The target is an XRE family transcriptional regulator from Ramlibacter.

Target sequence: MEFNRSERKILRELADEVYEAEARQVLADLAASFAEWRKRKRPSSDLLADIHAFHQHDSRELWATYQGLDEAQVVARGVAFGFIPPKKVPREIAEKLNVEQWREIAQRRGSNV

Starting binder sequence: SSKLSPEEREELRIFARLWRQFLKALDSGNKEEALEILEEIFEEFDEEEFERLMRLFFRYYMQ

Modelled complex:
């Protein structure tokens, strides 16, 4: 179903929140590696390996996830994967989202990050 | 928010240039150059700024 202008503005804001929450989670392990390196608890060679692995895999996966999703799909996926609570989505918008389809996808991928 | 101030946009542009140079050096096997650039990044930005700029980089530059 279609969304009016006010609903699209809300969806854009919620999609931004979803992306931010997922990006924080994806970056968490790398951020810990940088912190250990800054404290001299991790060798530079290990840090560079961590960054290389992140660049080759996690960053590409994050980008690919959002490639081709519209804002409504981002929000529906965000609810299904647990990146935003369902109560943040106004009922009028929630009725038009296909969250259950995304919950099936989340369960099949074994991650609700 | 989806908007950046002019200062934040310029800060992100500087970060993005350095990060891309870092990744290019790393992908080329130039570990000494990669570490020099990484040290330059952390001379310019502290840990909190780095984490924030990485999130902004993914949002605006990896799109």
């Amino acid at each position: 179903m279609e969304f009016n202008r006010s609903e699209r503005k809300i969806l854009r804001e919620l999609a931004d929140e979803v992306y931010e929450a997922e990006a924080r989670q994806v970056l968490a392990d790398l951020a810990a590696s940088f912190a250990e390196w800054r404290k001299r608890k991790r060798p530079s060679s290990d840090l560079l390996a961590d960054i290389h692995a992140f660049h080759q895999h996690d960053s590409r996966e994050l980008w690919a996830t959002y490639q081709g999703l519209d804002e409504a799909q981002v929000v529906a996926r965000g609810v299904a994967f647990g990146f935003i609570p369902p109560k943040k989505v106004p009922r009028e918008i929630a009725e038009k989202l296909n969250v259950e389809q995304w919950r099936e996808i989340a369960q099949r991928r074994g991650s609700n990050v | 928010s989806s908007k950046l101030s002019p200062e934040e946009r310029e800060e992100l542009r500087i970060f993005a240039r350095l990060w891309r140079q870092f990744l290019k050096a790393l992908d080329s096997g130039n570990k000494e150059e990669a570490l020099e650039i990484l040290e330059e990044i952390f001379e310019e930005f502290d840990e909190e700024e780095f984490e924030r700029l990485m999130r902004l980089f993914f949002r605006y530059y990896m799109q």

All structures and binding effects here are model predictions, so experiments might show something different.

With the starting binder as the reference, where should the L38->I variant rank in binding the target?

Result: Below the reference in predicted binding. In the binder's second helix, either side chain lies against target F34 and W37, but binder E51 loses contact with target A31. Isoleucine branches close to the backbone, which may fit this aromatic surface less comfortably.

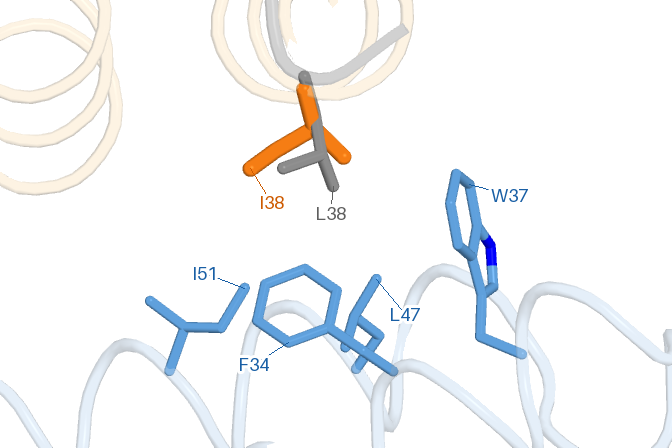
L38->I beside target F34 and W37, with the old side chain gray, the new one orange and target residues blue. Dashes in these pictures mark polar contacts in a single prediction; the text goes by what most predictions agree on, which may be fewer bonds.

Imagine a binder that differs from the reference only by L38->F. How would its affinity compare?

Result: Much lower predicted affinity. The variant cannot be placed reliably, so its contacts are unknown. A rigid ring may be too bulky where leucine meets target F34 and W37.

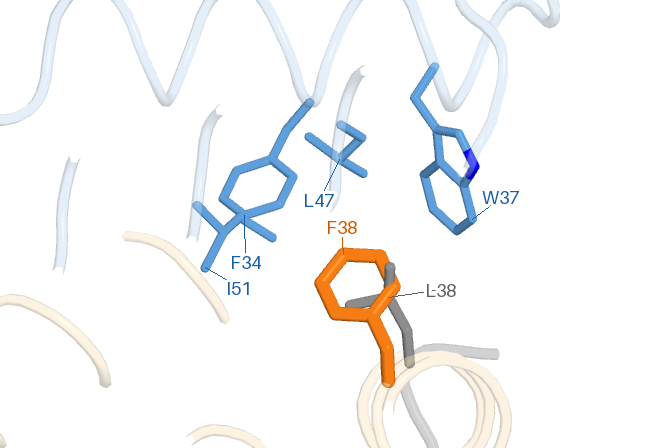
L38->F with target F34, W37, L47 and I51.

Is D27->Q affinity-enhancing, affinity-reducing or affinity-neutral?

Result: Neutral in the prediction. Binder D27, in the first helix, only grazes target H52, H55 and Q56. Glutamine forms a hydrogen bond to H55, but such a bond may gain little over bonding to water. D27 stays.

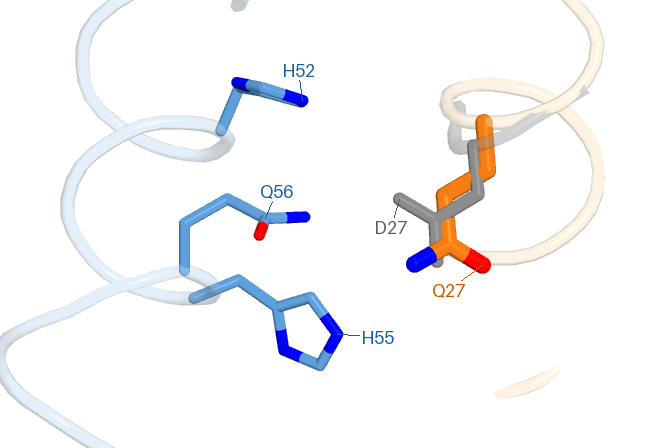
D27->Q with target H52, H55 and Q56.

True or false: L26->I would cost the binder some binding.

Result: True, binding is predicted to drop. Binder L26, in the first helix, rests against target L48 and H52. The isoleucine variant's placement is uncertain, so a poorer fit of its branched shape is only a guess.

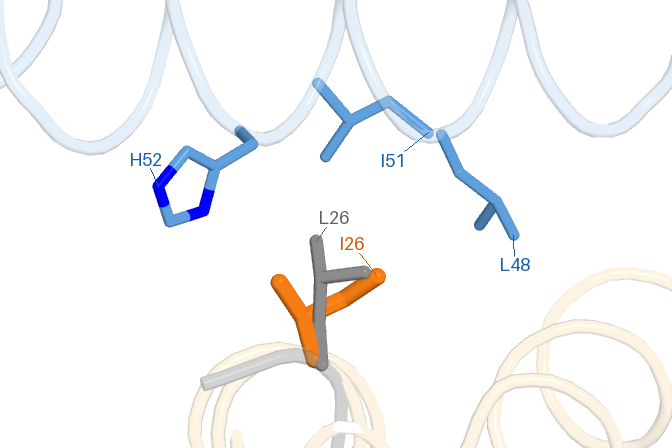
L26->I with target L48, I51 and H52.

Where should the M62->P variant rank against the reference?

Result: Far above it in predicted binding, and it becomes the new reference. In the binder's tail, M62 touches target S59 and W63 and makes a backbone hydrogen bond to W63. Proline keeps only the packing against W63. However, binder Q63 now settles against target S59 and W63, and binder R55 gains a backbone hydrogen bond with target Y19. Replacing methionine may let this end of the binder seat better.

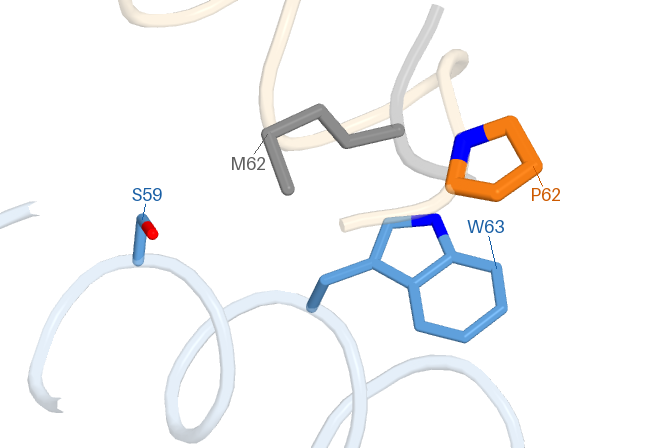
M62->P with target S59 and W63.

Suppose the new reference is changed only by F58->L. What happens to its affinity?

Result: Higher predicted affinity, so this substitution is carried forward alongside P62. Both side chains reach from the binder's third helix to target L27, F54, S59 and L62. The unchanged partners do not explain the gain, though the smaller, more flexible leucine may fit this largely hydrophobic site with less strain.

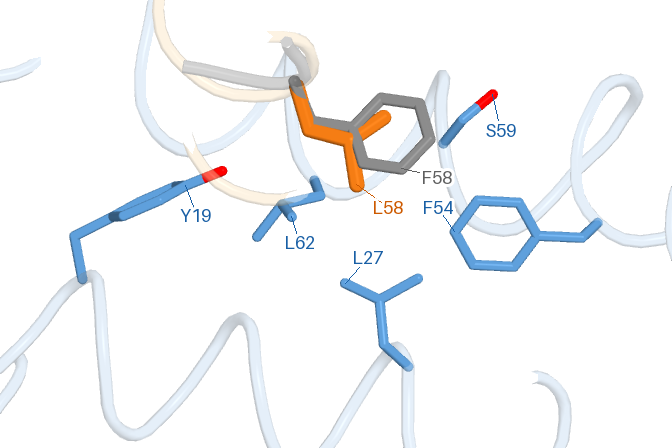
F58->L with target L27, F54, S59 and L62.

Would you categorise R59->Y as enhancing, reducing or neutral for affinity?

Result: Predicted to be neutral. Binder R59, in the third helix, forms a salt bridge with target D16 and meets target Y19 through packing and a backbone hydrogen bond. Tyrosine keeps the Y19 interactions and gives up the bridge, while binder S2 gains a backbone hydrogen bond with D16. The bridge appears replaceable, but R59 remains.

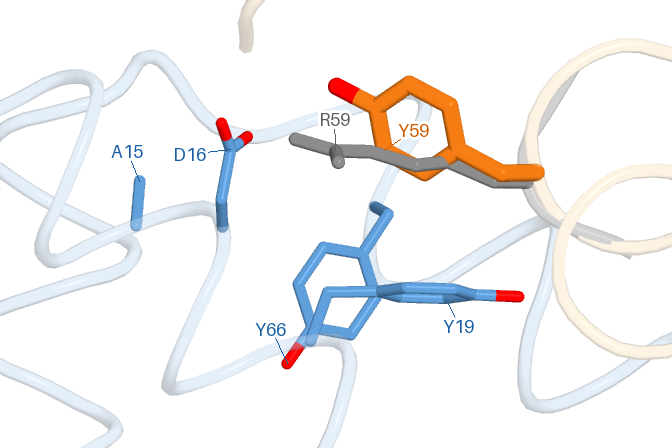
R59->Y with target D16 and Y19.

True or false: S2->I would weaken binding.

Result: False, predicted binding holds. Serine, in the loop that opens the binder, has no lasting contact, and isoleucine merely brushes target D16. An acidic side chain offers a hydrophobic one little, and S2 is kept.

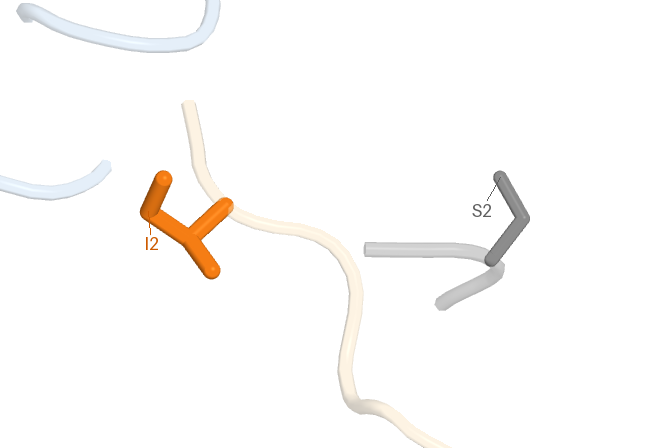
S2->I, with the old binder laid onto the new pose and no target residue near enough to draw.

How should the R59->F variant be ranked against the reference?

Result: Level with it in predicted binding. Phenylalanine loses the salt bridge to target D16, preserves both interactions with Y19 and reaches target Y66. Binder Y61 also gains a backbone hydrogen bond with target W63. These additions may offset the loss, and the reference is unchanged.

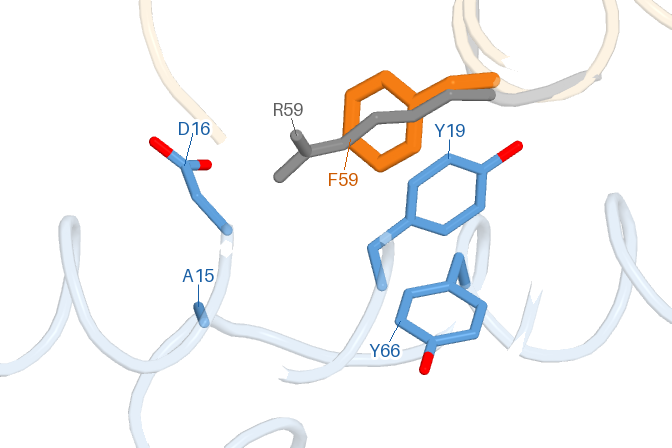
R59->F with target D16, Y19 and Y66.

Picture the reference with P6->G as its only change. How would affinity compare?

Result: Roughly unchanged in the model. Neither residue engages the target from this spot early in the first helix. Binder S1 comes to touch target R12, without evident benefit, and P6 stays.

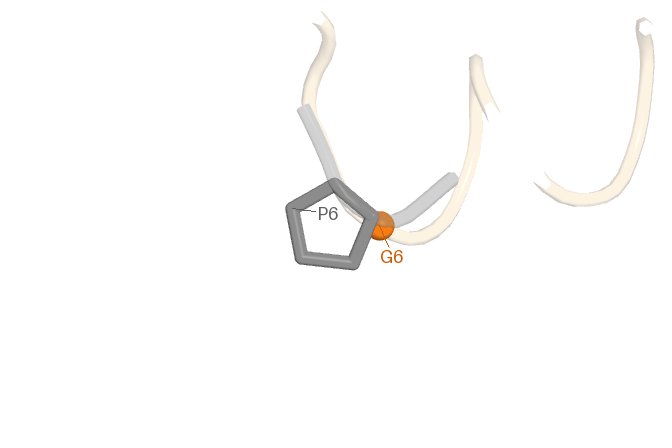
P6->G, with no target residue close enough to show.

Does R55->G enhance affinity, reduce it or leave it alone?

Result: It reduces predicted affinity. From the third helix, binder R55 stretches along target E20, A23 and R24, forming a salt bridge with E20 despite the nearby positive charge of R24. Glycine retains only the backbone hydrogen bond with target Y19. Lost packing, lost charge pairing and glycine's tendency to loosen helices could all contribute.

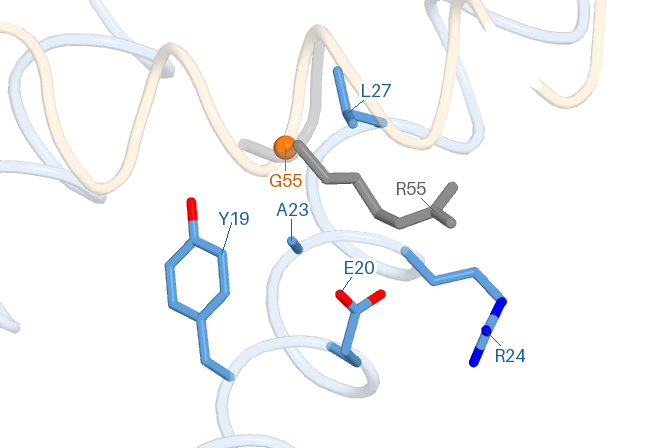
R55->G with target Y19, E20, A23 and R24.

True or false: S28->E would sacrifice some binding.

Result: False, binding is expected to be retained. Neither side chain, at the end of the binder's first helix, has a persistent target partner, so the added charge probably faces water. The substitution is not adopted.

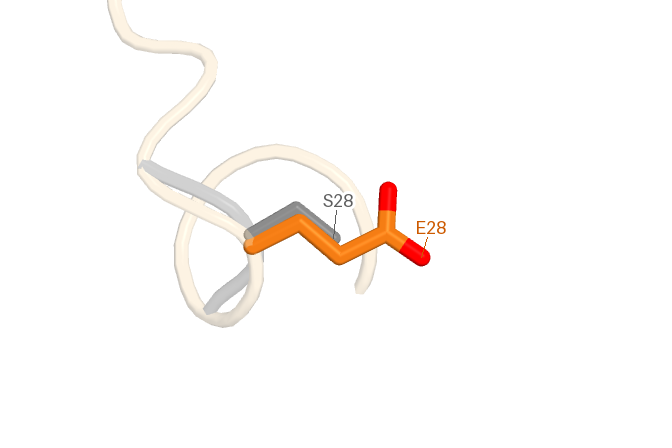
S28->E, with no target residue within drawing range.

Where does the R59->I variant belong relative to the reference?

Result: Below it in predicted binding. Like phenylalanine, isoleucine loses the bridge to target D16, keeps the Y19 interactions and touches Y66, so its own contacts do not explain the difference. It may sit less well in the helix, or cover Y19 less effectively than a ring or a long arginine.

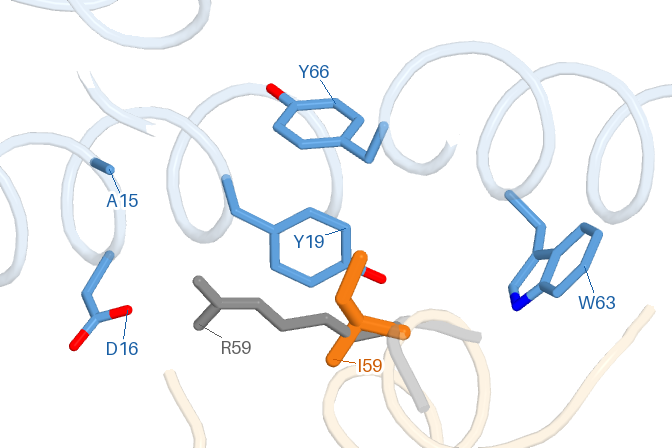
R59->I with target D16, Y19 and Y66.

Imagine changing only L26->V. How would affinity compare with the reference?

Result: Lower predicted affinity. In the current reference, binder L26 nestles against target L48, I51 and H52. The shorter valine loses I51 and hardly reaches the others. Since isoleucine also fares worse, the site seems to need leucine's shape as well as its reach.

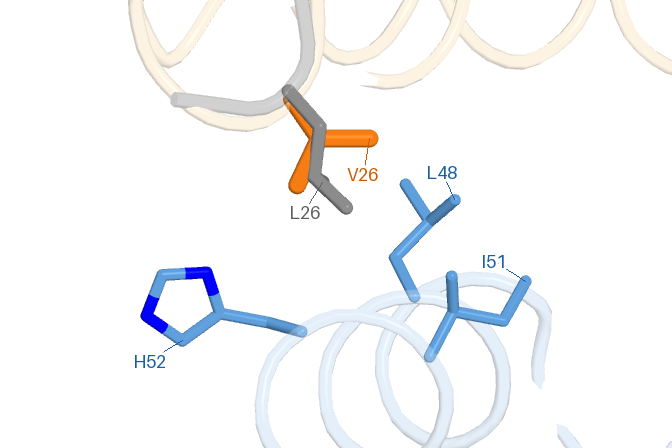
L26->V with target L48, I51 and H52.

Which describes D27->N: affinity-enhancing, affinity-reducing or affinity-neutral?

Result: Affinity-neutral, as modelled. Asparagine removes the charge at nearly the same size and skims target H52 and H55, much as aspartate does. The charge seems to matter little, and D27 is retained.

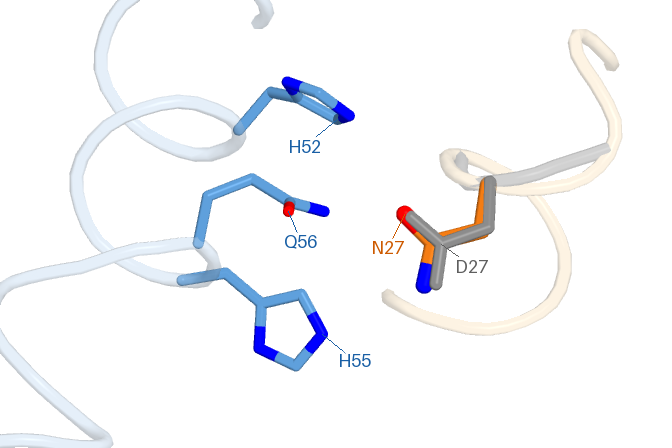
D27->N with target H52, H55 and Q56.

True or false: D27->H would take away some binding.

Result: False, predicted binding is maintained. Histidine makes only faint contact with target H52. With glutamine and asparagine also tolerated, binder position 27 looks like a permissive edge of the interface. The reference stands.

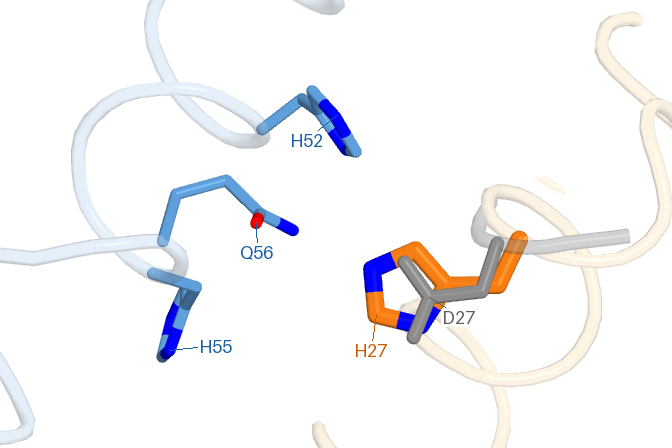
D27->H with target H52, H55 and Q56.

How should the K3->E variant rank against the reference?

Result: Level in predicted binding. Binder K3, in the opening loop, leans against target R12. Glutamate could in principle pair with that arginine, but it makes no stable contact. The lysine's contact appears dispensable, though K3 stays.

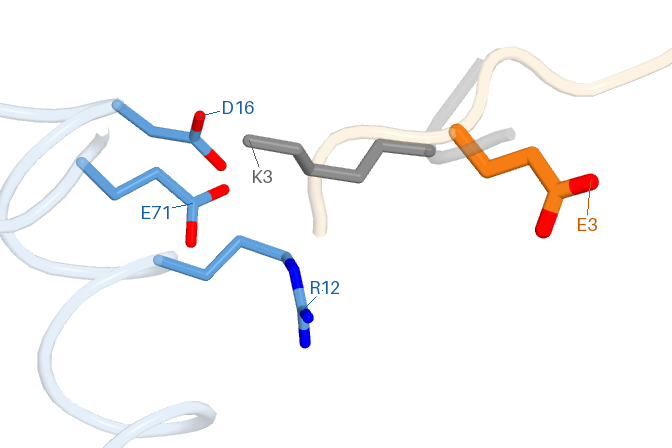
K3->E with target R12, D16 and E71.

Consider a binder differing from the reference only by Y60->F. How would its affinity compare?

Result: Comparable predicted affinity. Binder Y60, late in the third helix, only glances off target W63, and phenylalanine has no regular contact. The hydroxyl seems to contribute little, and the substitution is set aside.

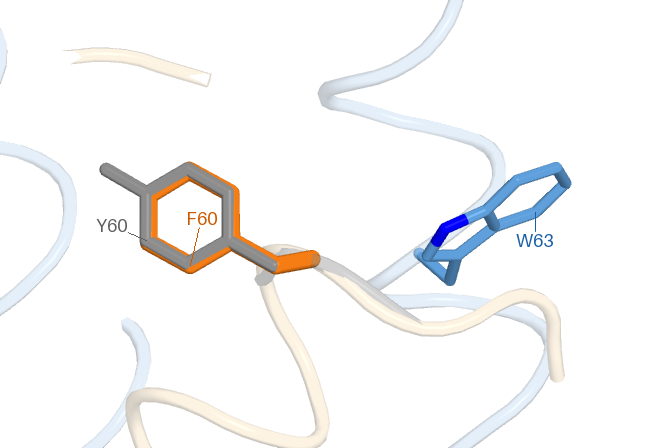
Y60->F with target W63.

Categorise P62->E: does it enhance affinity, reduce it or do neither?

Result: Neither, according to the prediction, and P62 remains. Glutamate lies against target W63 as proline does. The earlier gain at this binder position may therefore owe more to removing methionine than to proline's ring.

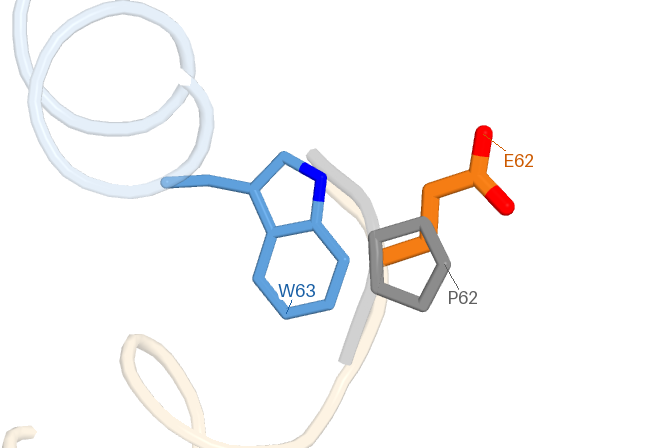
P62->E with target W63.

The best design overall carries M62->P and F58->L. Its predicted binding is far better than the starting binder's, and its interface is modelled with confidence.

Final binder sequence: SSKLSPEEREELRIFARLWRQFLKALDSGNKEEALEILEEIFEEFDEEEFERLMRLFLRYYPQ

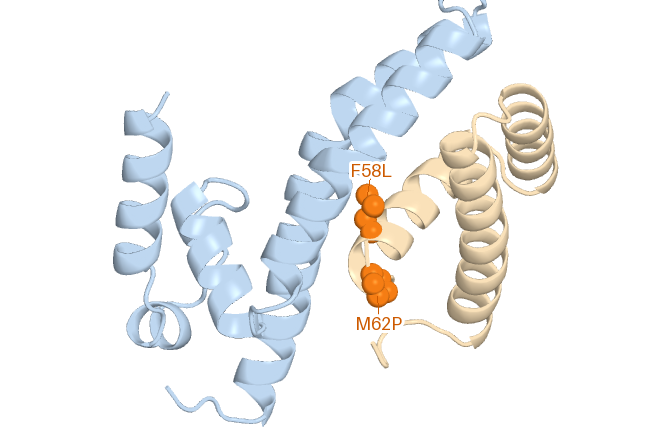
The final complex, with the target pale blue, the binder pale orange and side chains that differ from the start as orange spheres.

For this target, the predictions favor well-fitted hydrophobic side chains along its helical surface. Leucine is preferred at binder position 26 against target L48, I51 and H52, at 38 against F34 and W37, and at 58 against L27, F54, S59 and L62. Binder W19, F22, L23, L35, F42, F50 and M54 extend this nonpolar face, and binder E47 pairs with target R38, though none of these was varied.

The predictions also favor arginine over glycine at binder position 55, beside target E20, and arginine or an aromatic ring at 59, against target Y19. At binder position 62, proline or glutamate suits target W63. Binder positions 2, 3, 6, 27, 28 and 60 tolerate the substitutions tried. The choices to avoid, as modelled, are isoleucine at 26, 38 or 59, valine at 26, phenylalanine at 38 or 58, glycine at 55 and methionine at 62.